The target was SCO4036, an uncharacterized protein from Streptomyces coelicolor. Its site was a mostly helical surface with an adjoining loop, mixing acidic side chains with nonpolar ones.

Target sequence: MIRHLVLFKLNDGVGRDEPRVLAGVEAFRALGGQIEDLRFWECAWNISDRPIAYDFAINSAVDDADALKRYLEHPAHQAGVALWREFATWVIADYEF

The starting binder was an antibody Fv: VH: QVQLQQSGPRLVRPSQTLSLTCAISGDSITTSLRWWNWIRQSPSRGLEWLGYTSYSKTWRNDYAVSVKSRITVNPDTSRNQFTLQLNSVTPEDTALYYCARLNEHLYFDYWGQGTLVTVSS VL: QSALTQPASVSGSPGQSITISCTGTSSNIGLLNFVSWYQQHPDKAPKVLLYYVNKRASGVSSRFSGSKSGNTASLTISGLQAEDQADYHCSSLALKEVDVFGGGTKLTVL

Co-folded model of the target and the binder:
């Protein structure tokens, strides 16, 4: 299986309580029920008070590379990414387990 | 019960600044998860969101792309009100202007009575 | 032009059901669930009916219901009454703005 991790950092001056951020979080929370390839789906705000901490995390799992590609290309995923691109940057890690 | 009361001039000359005020009763302008908006309505364009001011630890603003270079929405906590300033107006800015509160479910639940503003020589 | 497309007018008789459509794109209505509907009587401010596609705002009659399919959201009014004669506006979240609106639909009750 493949673990797909994403860490988002809100752009400078962006707050968690902005309408676009609330919408972006809801879009990703909904993904777990919209994409059949997801074997595991979890997303949440960071709770750590550390300078190196990112703001929002996705922890997901899929069966293989073909499932990962279908997930990344899924219209619901692409719409969520389009929202988040307006107010955040992110890093990823994909690994087999 | 929350009420939004609008005031301001109904006639503005081209190139001048349109200024409107929205007074809030039954809520505070600093209530979290509330956004205080201006929306305008014209026969040719329908309803058009213009921008907001909001308080969450600090004041934040966001504005529609079409007016971003000309608009300011300012809070006044001492009077529990907020203002619209739209600079360099043209006849195309003639519209019925509303203030409205956006809530945490991202819909406008309370609206002012509307102010018809005419931009004309 | 409006970001969302609504019919300019619809009509119905008392007691009938009518549906008003609101068509956007995959990046607003299609993939997101932030569609709202507003009723506006003449010389009055808009009043919210529905949010999150199909949730009724407080105090709104169960005669008002909402749905979406693909890029099209729908408002259905059942048991049409004379006081339902009004303009109806849809809205949706947009990527660069808090909200975008449809052009409005005039409902006539005959």
């Amino acid at each position: 299986m493949i673990r797909h991790l994403v860490l988002f950092k809100l752009n400078d001056g962006v707050g968690r309580d902005e309408p676009r951020v609330l919408a972006g979080v809801e879009a990703f929370r909904a993904l777990g029920g919209q994409i059949e390839d997801l074997r595991f789906w979890e997303c949440a705000w960071n709770i750590s008070d550390r300078p190196i901490a990112y703001d929002f995390a996705i922890n997901s799992a899929v069966d293989d590379a073909d499932a990962l590609k279908r997930y990344l290309e899924h219209p619901a995923h692409q719409a969520g990414v389009a929202l988040w691109r307006e107010f955040a940057t992110w890093v990823i890690a994909d690994y087999e387990f | 019960q929350v009420q939004l009361q609008q005031s301001g001039p109904r006639l503005v000359r081209p190139s001048q600044t349109l200024s409107l005020t929205c007074a809030i009763s039954g809520d505070s302008i600093t209530t979290s998860l509330r956004w205080w908006n201006w929306i305008r309505q014209s026969p040719s364009r329908g309803l058009e969101w213009l921008g907001y001011t909001s308080y969450s630890k600090t004041w934040r603003n966001d504005y529609a792309v079409s007016v971003k270079s000309r608009i300011t929405v300012n809070p006044d906590t001492s009077r529990n009100q907020f203002t619209l300033q739209l600079n360099s107006v043209t006849p195309e800015d003639t519209a019925l202007y509303y203030c409205a509160r956006l809530n945490e479910h991202l819909y406008f639940d309370y609206w002012g009575q509307g102010t018809l503003v005419t931009v004309s020589s | 032009q409006s970001a969302l497309t609504q019919p300019a007018s619809v009509s119905g008789s008392p007691g009938q059901s009518i549906t008003i459509s609101c068509t956007g794109t995959s990046s607003n209505i299609g993939l997101l669930n932030f569609v709202s509907w507003y009723q506006q009587h003449p010389d009055k401010a808009p009043k919210v009916l529905l949010y999150y596609v199909n949730k009724r705002a407080s105090g709104v009659s169960s005669r008002f219901s909402g749905s979406k399919s693909g890029n099209t959201a729908s408002l259905t009014i059942s048991g049409l009454q004379a006081e339902d004669q009004a303009d109806y506006h849809c809205s949706s979240l947009a990527l660069k703005e808090v909200d975008v609106f449809g052009g409005g639909t005039k409902l006539t009750v005959l």

Numbering runs sequentially along each chain, without an antibody numbering scheme. Every structure and binding effect here was computed rather than measured. Each candidate was built on, and compared with, the best design so far, called the incumbent.

## Candidate 1: both chains

With heavy-chain Y52L+L106V and light-chain F34L+K96Y in place, the binder was predicted to bind far worse. In the incumbent, heavy-chain Y52 and L106 rested on target P19, with L106 also reaching A23. Light-chain F34 covered target A23 and E26, and light-chain K96 formed a salt bridge with target E86. Shrinking three side chains and removing a charge could have undermined all this, but the new pose was too uncertain to assign blame.

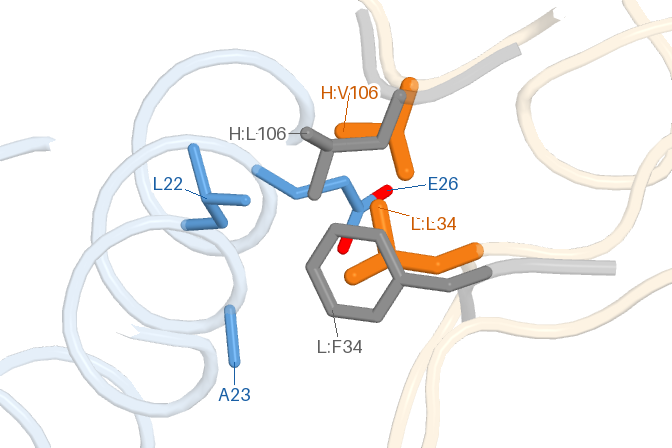
Light-chain F34L and heavy-chain L106V near target L22, A23 and E26, with the old binder overlaid on the new pose, old side chains gray, new ones orange and target residues blue. In every panel, a dashed line is a polar contact in that particular model; only those that persist from model to model count as bonds in the text.

## Candidate 2: H2, H3 and L3

Heavy-chain S56R+E104V with light-chain L93R+L95H came out as a predicted loss. Heavy-chain R56 replaced a hydrogen bond to target D17 with a salt bridge, and light-chain H95 hydrogen-bonded to target E86 and the A82 backbone. However, light-chain R93 only grazed target A23, where leucine had packed, and heavy-chain W35 and Y52 came off target L22 and P19, respectively. The new polar contacts may not have repaid the lost packing.

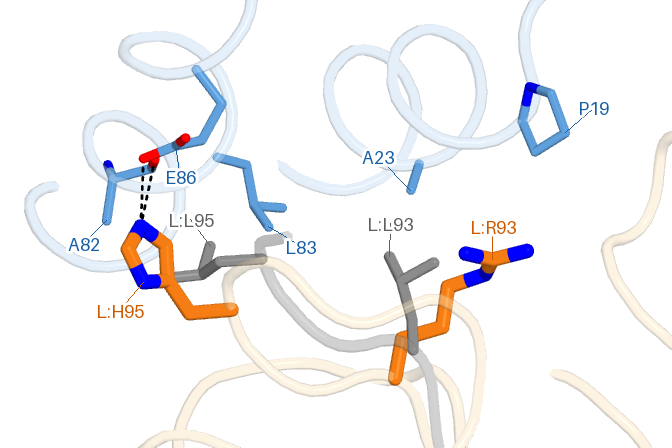
Light-chain L93R+L95H with target P19, A23, A82, L83 and E86.

## Candidate 3: H1, L1 and L3

The change to heavy-chain L33I and light-chain N28D+L95P+K96G was modelled as destabilizing for binding. Heavy-chain L33 had touched target D17. In the light chain, L95 had lain against target A82 and L83, K96 had paired with target E86, and N28 had no consistent partner. No reliable pose emerged, so lost contacts or a reshaped CDR-L3 remained only possible causes.

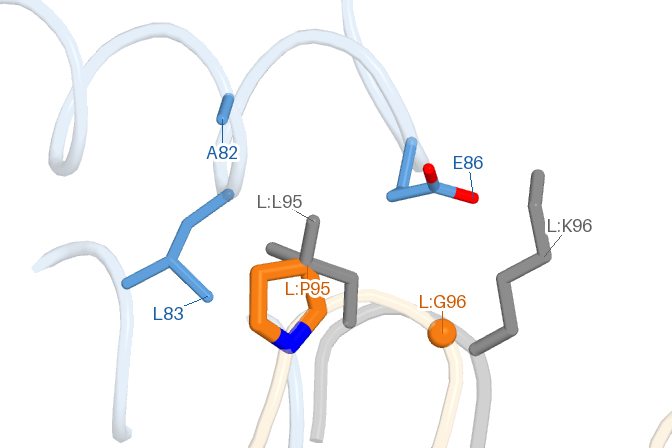
Light-chain L95P+K96G with target A82, L83 and E86.

## Candidate 4: light-chain L95Y

Light-chain L95Y left predicted binding about as it was. The CDR-L3 tyrosine kept leucine's contact with target A82, gave up L83 and hydrogen-bonded to E86. Meanwhile, light-chain K96 lost its salt bridge to that glutamate, suggesting that one polar partner had simply replaced another.

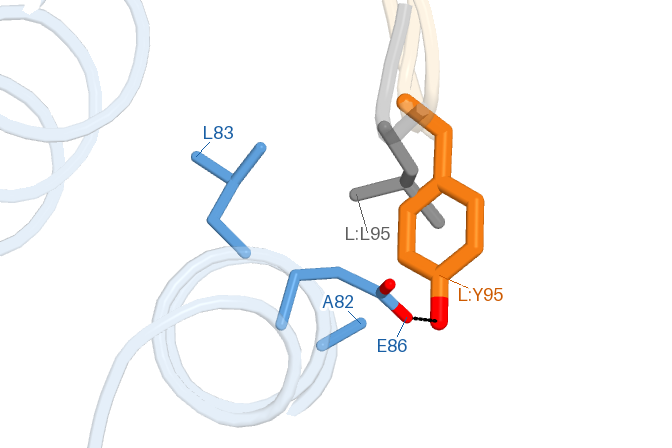
Light-chain L95Y beside target A82, L83 and E86.

## Candidate 5: light-chain L31Y

With light-chain L31Y in place, the binder was expected to bind about the same. The CDR-L1 leucine had touched target P75 and A79. Tyrosine spread over target A27, A76, A79 and G80, hydrogen-bonding to the backbones of the first two. Heavy-chain W35 left target E18 and light-chain L32 left target L83, which may have offset the broader footprint.

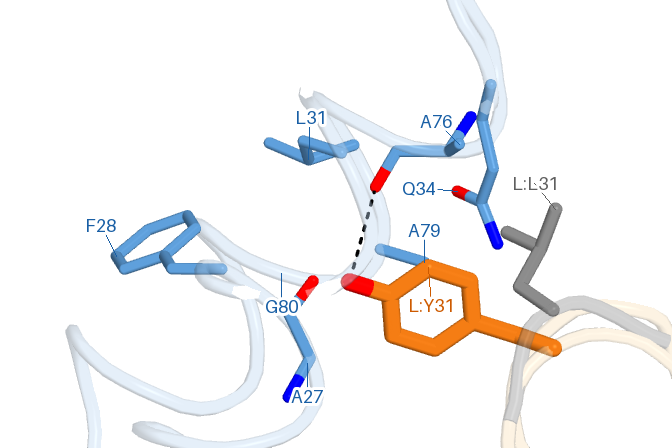
Light-chain L31Y with the target's A27, F28, L31, Q34, A76, A79 and G80.

## Candidate 6: heavy-chain Y52I

The computed verdict on heavy-chain Y52I was neutral. Isoleucine in CDR-H2 scarcely reached target P19, on which the tyrosine had rested. Heavy-chain S32 gained a hydrogen bond to target D17, while heavy-chain R60 lost its polar links to target G13 and E18. The contacts did not fully explain why those losses were tolerated.

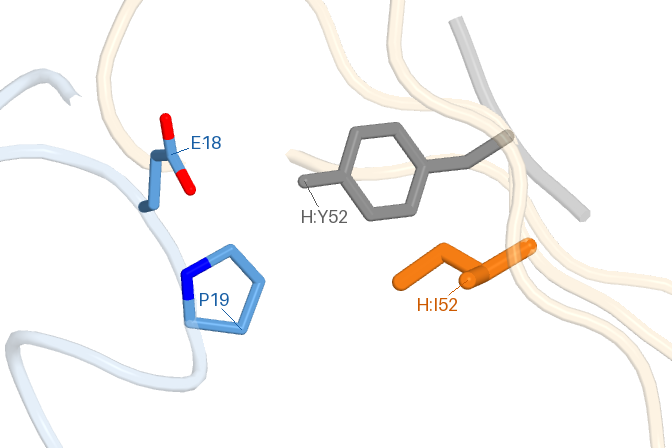
Heavy-chain Y52I beside target E18 and P19.

## Candidate 7: heavy-chain Y52K

The heavy-chain Y52K variant was predicted to be strongly destabilizing for binding. It removed the ring against target P19 and yielded no trustworthy pose. Since isoleucine had been tolerated, losing the ring seemed an insufficient explanation. More likely, a charged side chain was costly to bury beside the nonpolar proline.

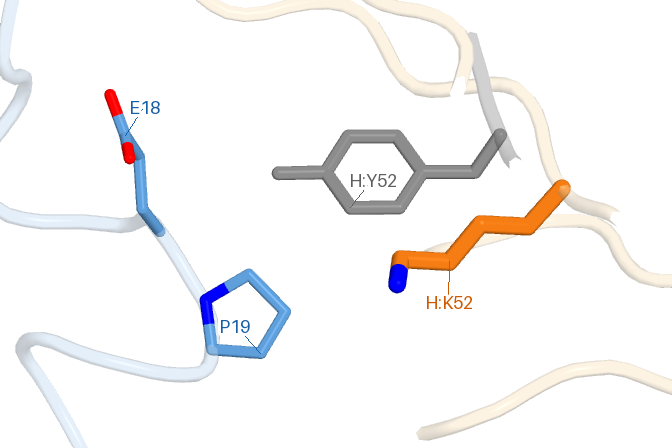
Heavy-chain Y52K beside target E18 and P19.

## Candidate 8: light-chain L32M

Light-chain L32M left modelled binding essentially unchanged. Methionine leaned on target L83 as the CDR-L1 leucine had, consistent with their similar size and hydrophobicity. Light-chain V98 picked up target P19, while light-chain L93 let go of target A23. The starting design remained the incumbent.

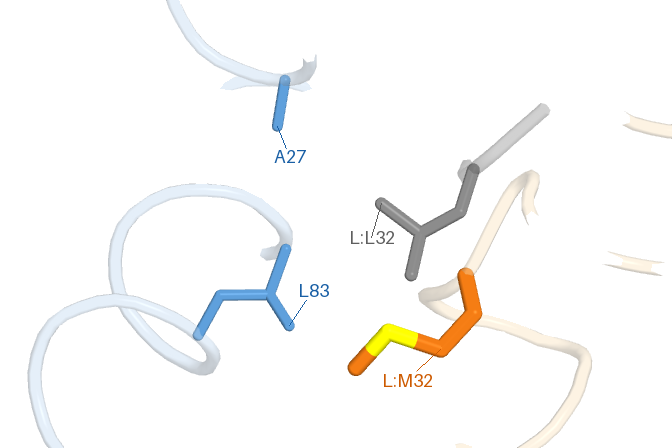
Light-chain L32M with target A27 and L83.

## Candidate 9: heavy-chain E104R

With heavy-chain E104R in place, the binder was predicted to bind better, and it became the incumbent. Both side chains at this CDR-H3 position merely brushed target L22, and light-chain L93 lost its contact with target A23, so direct contacts did not explain the gain. Turning a negative charge positive may have improved longer-range attraction to a site bearing D17, E18 and E26.

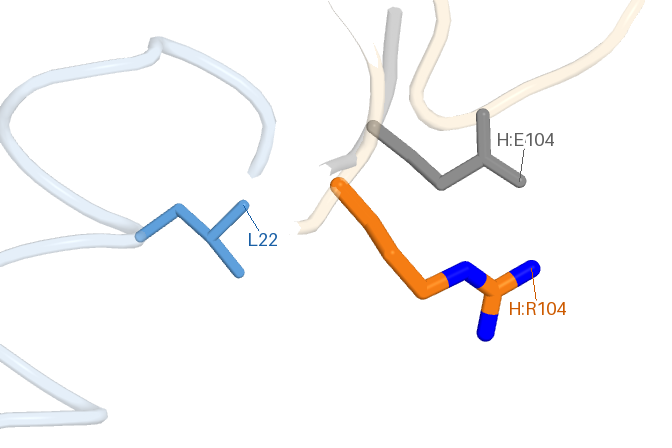
Heavy-chain E104R near target L22.

## Candidate 10: H1, H2 and L1

Heavy-chain W35F+T58K with light-chain I29V+L32G came out as a large predicted gain, and all four swaps were carried forward. Heavy-chain F35 kept tryptophan's packing against target D17, P19 and L22, but lost E18 and a hydrogen bond to the D17 backbone. Heavy-chain 58 and light-chain 29 had no lasting target contact before or after.

Light-chain G32 gave up target L83 and only skimmed A79. Around it, light-chain L31 moved from target A79 to L83, light-chain F34 gained target A27, and light-chain L93 recovered target A23. Less bulk may have let the neighbors settle better, though this candidate alone could not credit any one swap.

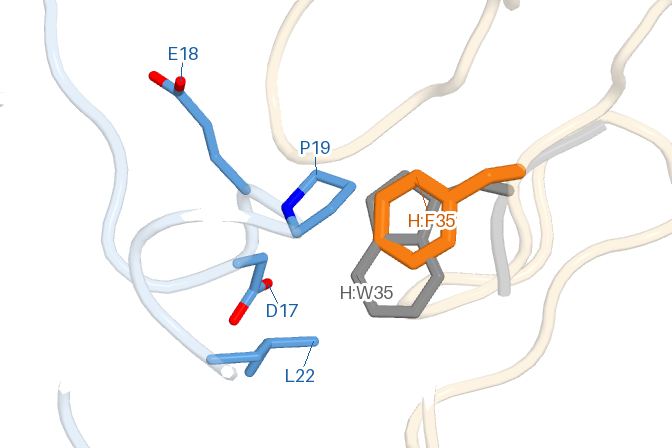
Heavy-chain W35F with target D17, E18, P19 and L22.

## Candidate 11: light-chain A57P

The light-chain A57P change was computed to be neutral for binding and was not kept. Neither alanine nor proline at this CDR-L2 position engaged the target, so restricting the backbone there presumably mattered little to the interface.

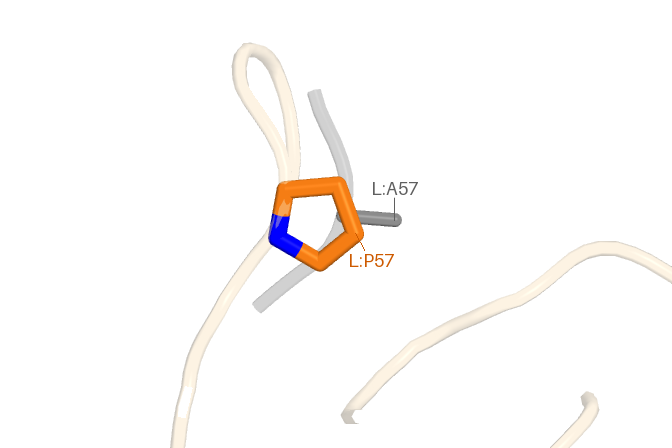
Light-chain A57P, with no target residue close enough to draw.

## Candidate 12: light-chain L31W

Light-chain L31W greatly weakened predicted binding. Tryptophan retained leucine's contact with target L83 and added packing and a backbone hydrogen bond at target A79, but light-chain L93 came off target A23. Those changes hardly accounted for so large a drop. The bulky ring may have disturbed how the light chain sat, although tyrosine had been tolerated here in the starting design.

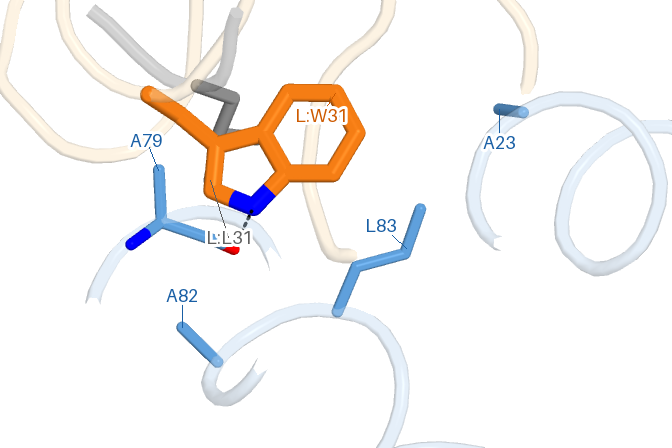
Light-chain L31W with target A23, A79, A82 and L83.

## Candidate 13: light-chain G32L

With light-chain G32L restoring the original leucine, the binder was predicted to bind worse. The leucine reclaimed target L83, light-chain L31 returned to target A79, and light-chain F34 and L93 lost target A27 and A23, respectively. This reversal isolated the glycine as a contributor to candidate 10's gain, probably because it gave its neighbors room to pack. Glycine stayed.

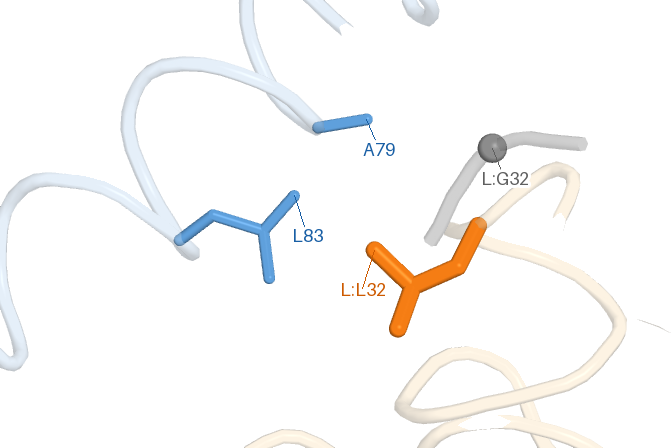
Light-chain G32L beside target A79 and L83.

## Candidate 14: light-chain L95K

For light-chain L95K, the predicted verdict was neutral, and the incumbent stood. Leucine had contacted target A82, L83 and E86 in this background, whereas lysine lay against E86 alone, without a salt bridge. Light-chain L31 picked up target A82, perhaps covering part of the loss.

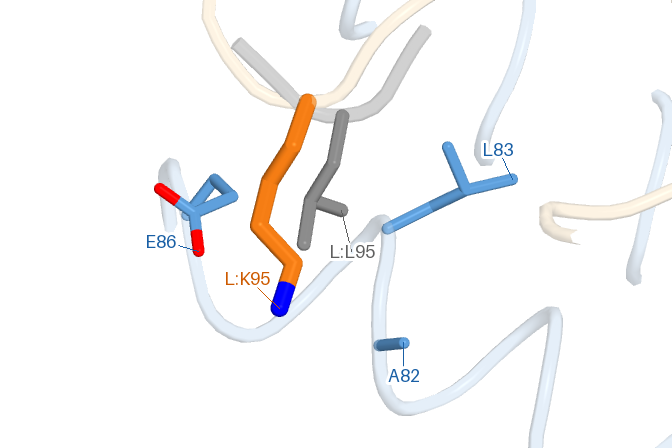
Light-chain L95K with target A82, L83 and E86.

## Candidate 15: heavy-chain R60L

The heavy-chain R60L variant was modelled as slightly destabilizing for binding. The CDR-H2 arginine had hydrogen-bonded to the backbone of target G13 and formed a salt bridge with E18. Leucine could do neither and hardly reached E18. A new backbone hydrogen bond from light-chain E97 to target R20 may have softened the cost.

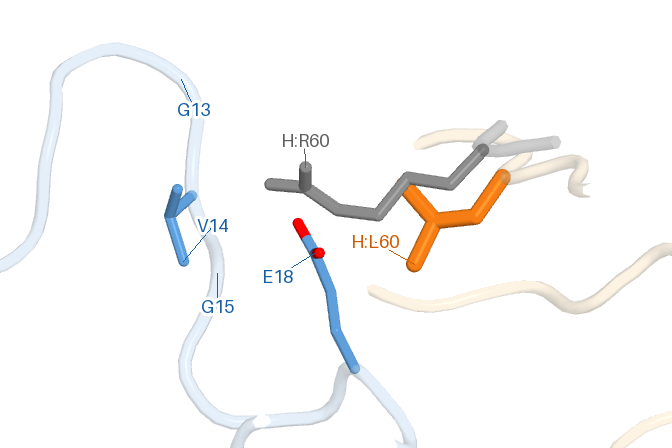
Heavy-chain R60L with target G13, V14, G15 and E18.

## Candidate 16: heavy-chain S56Y

Heavy-chain S56Y left expected binding much as it was, so serine stayed. Tyrosine still lay against target D17 but lacked serine's hydrogen bond. Heavy-chain R60 gained a salt bridge to that aspartate, while light-chain Y52 lost touch with target E26, in what looked like an even trade.

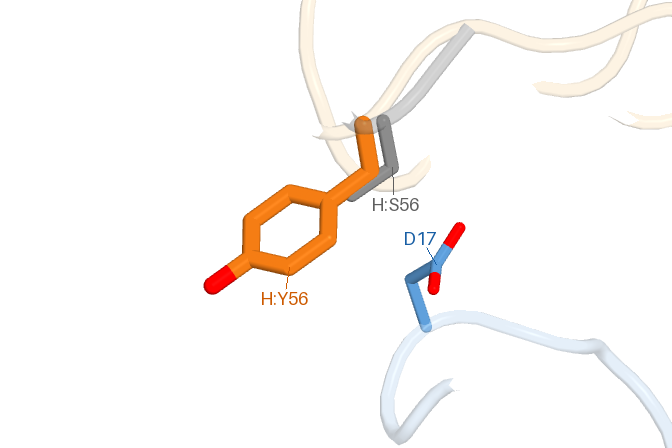
Heavy-chain S56Y beside target D17.

## Candidate 17: heavy-chain S32R

With heavy-chain S32R in place, the binder was predicted to bind better and became the incumbent. The CDR-H1 serine had made no persistent target contact. The longer, positively charged arginine reached target D17, packing against it and forming a salt bridge. The gain plausibly came from adding that pairing without sacrificing an existing contact.

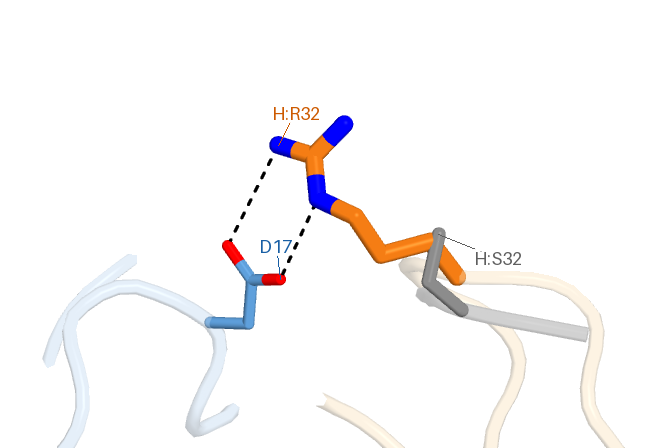
Heavy-chain S32R beside target D17.

## The best design and what the target wanted

Candidate 17 was the best overall and was predicted to bind far better than the start, with a confidently modelled interface. It carried heavy-chain S32R+W35F+T58K+E104R and light-chain I29V+L32G.

Final sequence: VH: QVQLQQSGPRLVRPSQTLSLTCAISGDSITTRLRFWNWIRQSPSRGLEWLGYTSYSKKWRNDYAVSVKSRITVNPDTSRNQFTLQLNSVTPEDTALYYCARLNRHLYFDYWGQGTLVTVSS VL: QSALTQPASVSGSPGQSITISCTGTSSNVGLGNFVSWYQQHPDKAPKVLLYYVNKRASGVSSRFSGSKSGNTASLTISGLQAEDQADYHCSSLALKEVDVFGGGTKLTVL

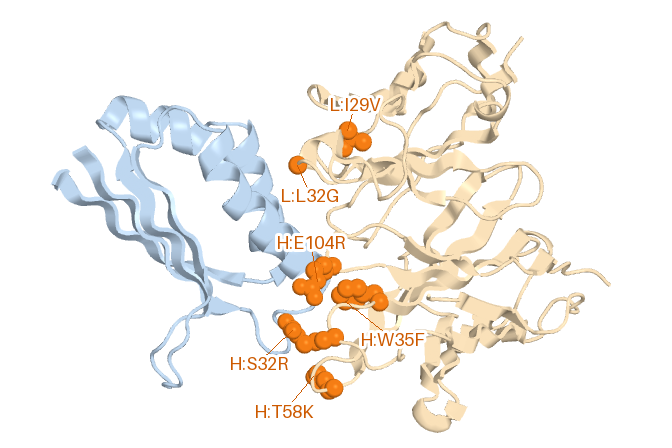
The whole final complex, with the target pale blue, the binder pale orange and side chains that differ from the start as orange spheres.

The predictions favored a nonpolar center over target P19, L22 and A23, supplied by heavy-chain L33, F35, Y52, L102 and L106 and light-chain F34, L93 and V98. Light-chain L31 and L95 extended that surface to target L83, and glycine served better than leucine at light-chain 32.

Around this center, they favored positive or hydrogen-bonding side chains facing the target's acids. Heavy-chain R32 and S56 met target D17, heavy-chain R60 met target E18, and light-chain K96 met target E86. Arginine was also preferred to glutamate at heavy-chain 104, despite minimal contact.

Single swaps at heavy-chain 56 and light-chain 95 were tolerated without benefit. The predictions argued against lysine at heavy-chain 52, tryptophan at light-chain 31 and, more mildly, leucine at heavy-chain 60. They also suggested avoiding combinations that bought polar contacts at the expense of the central packing.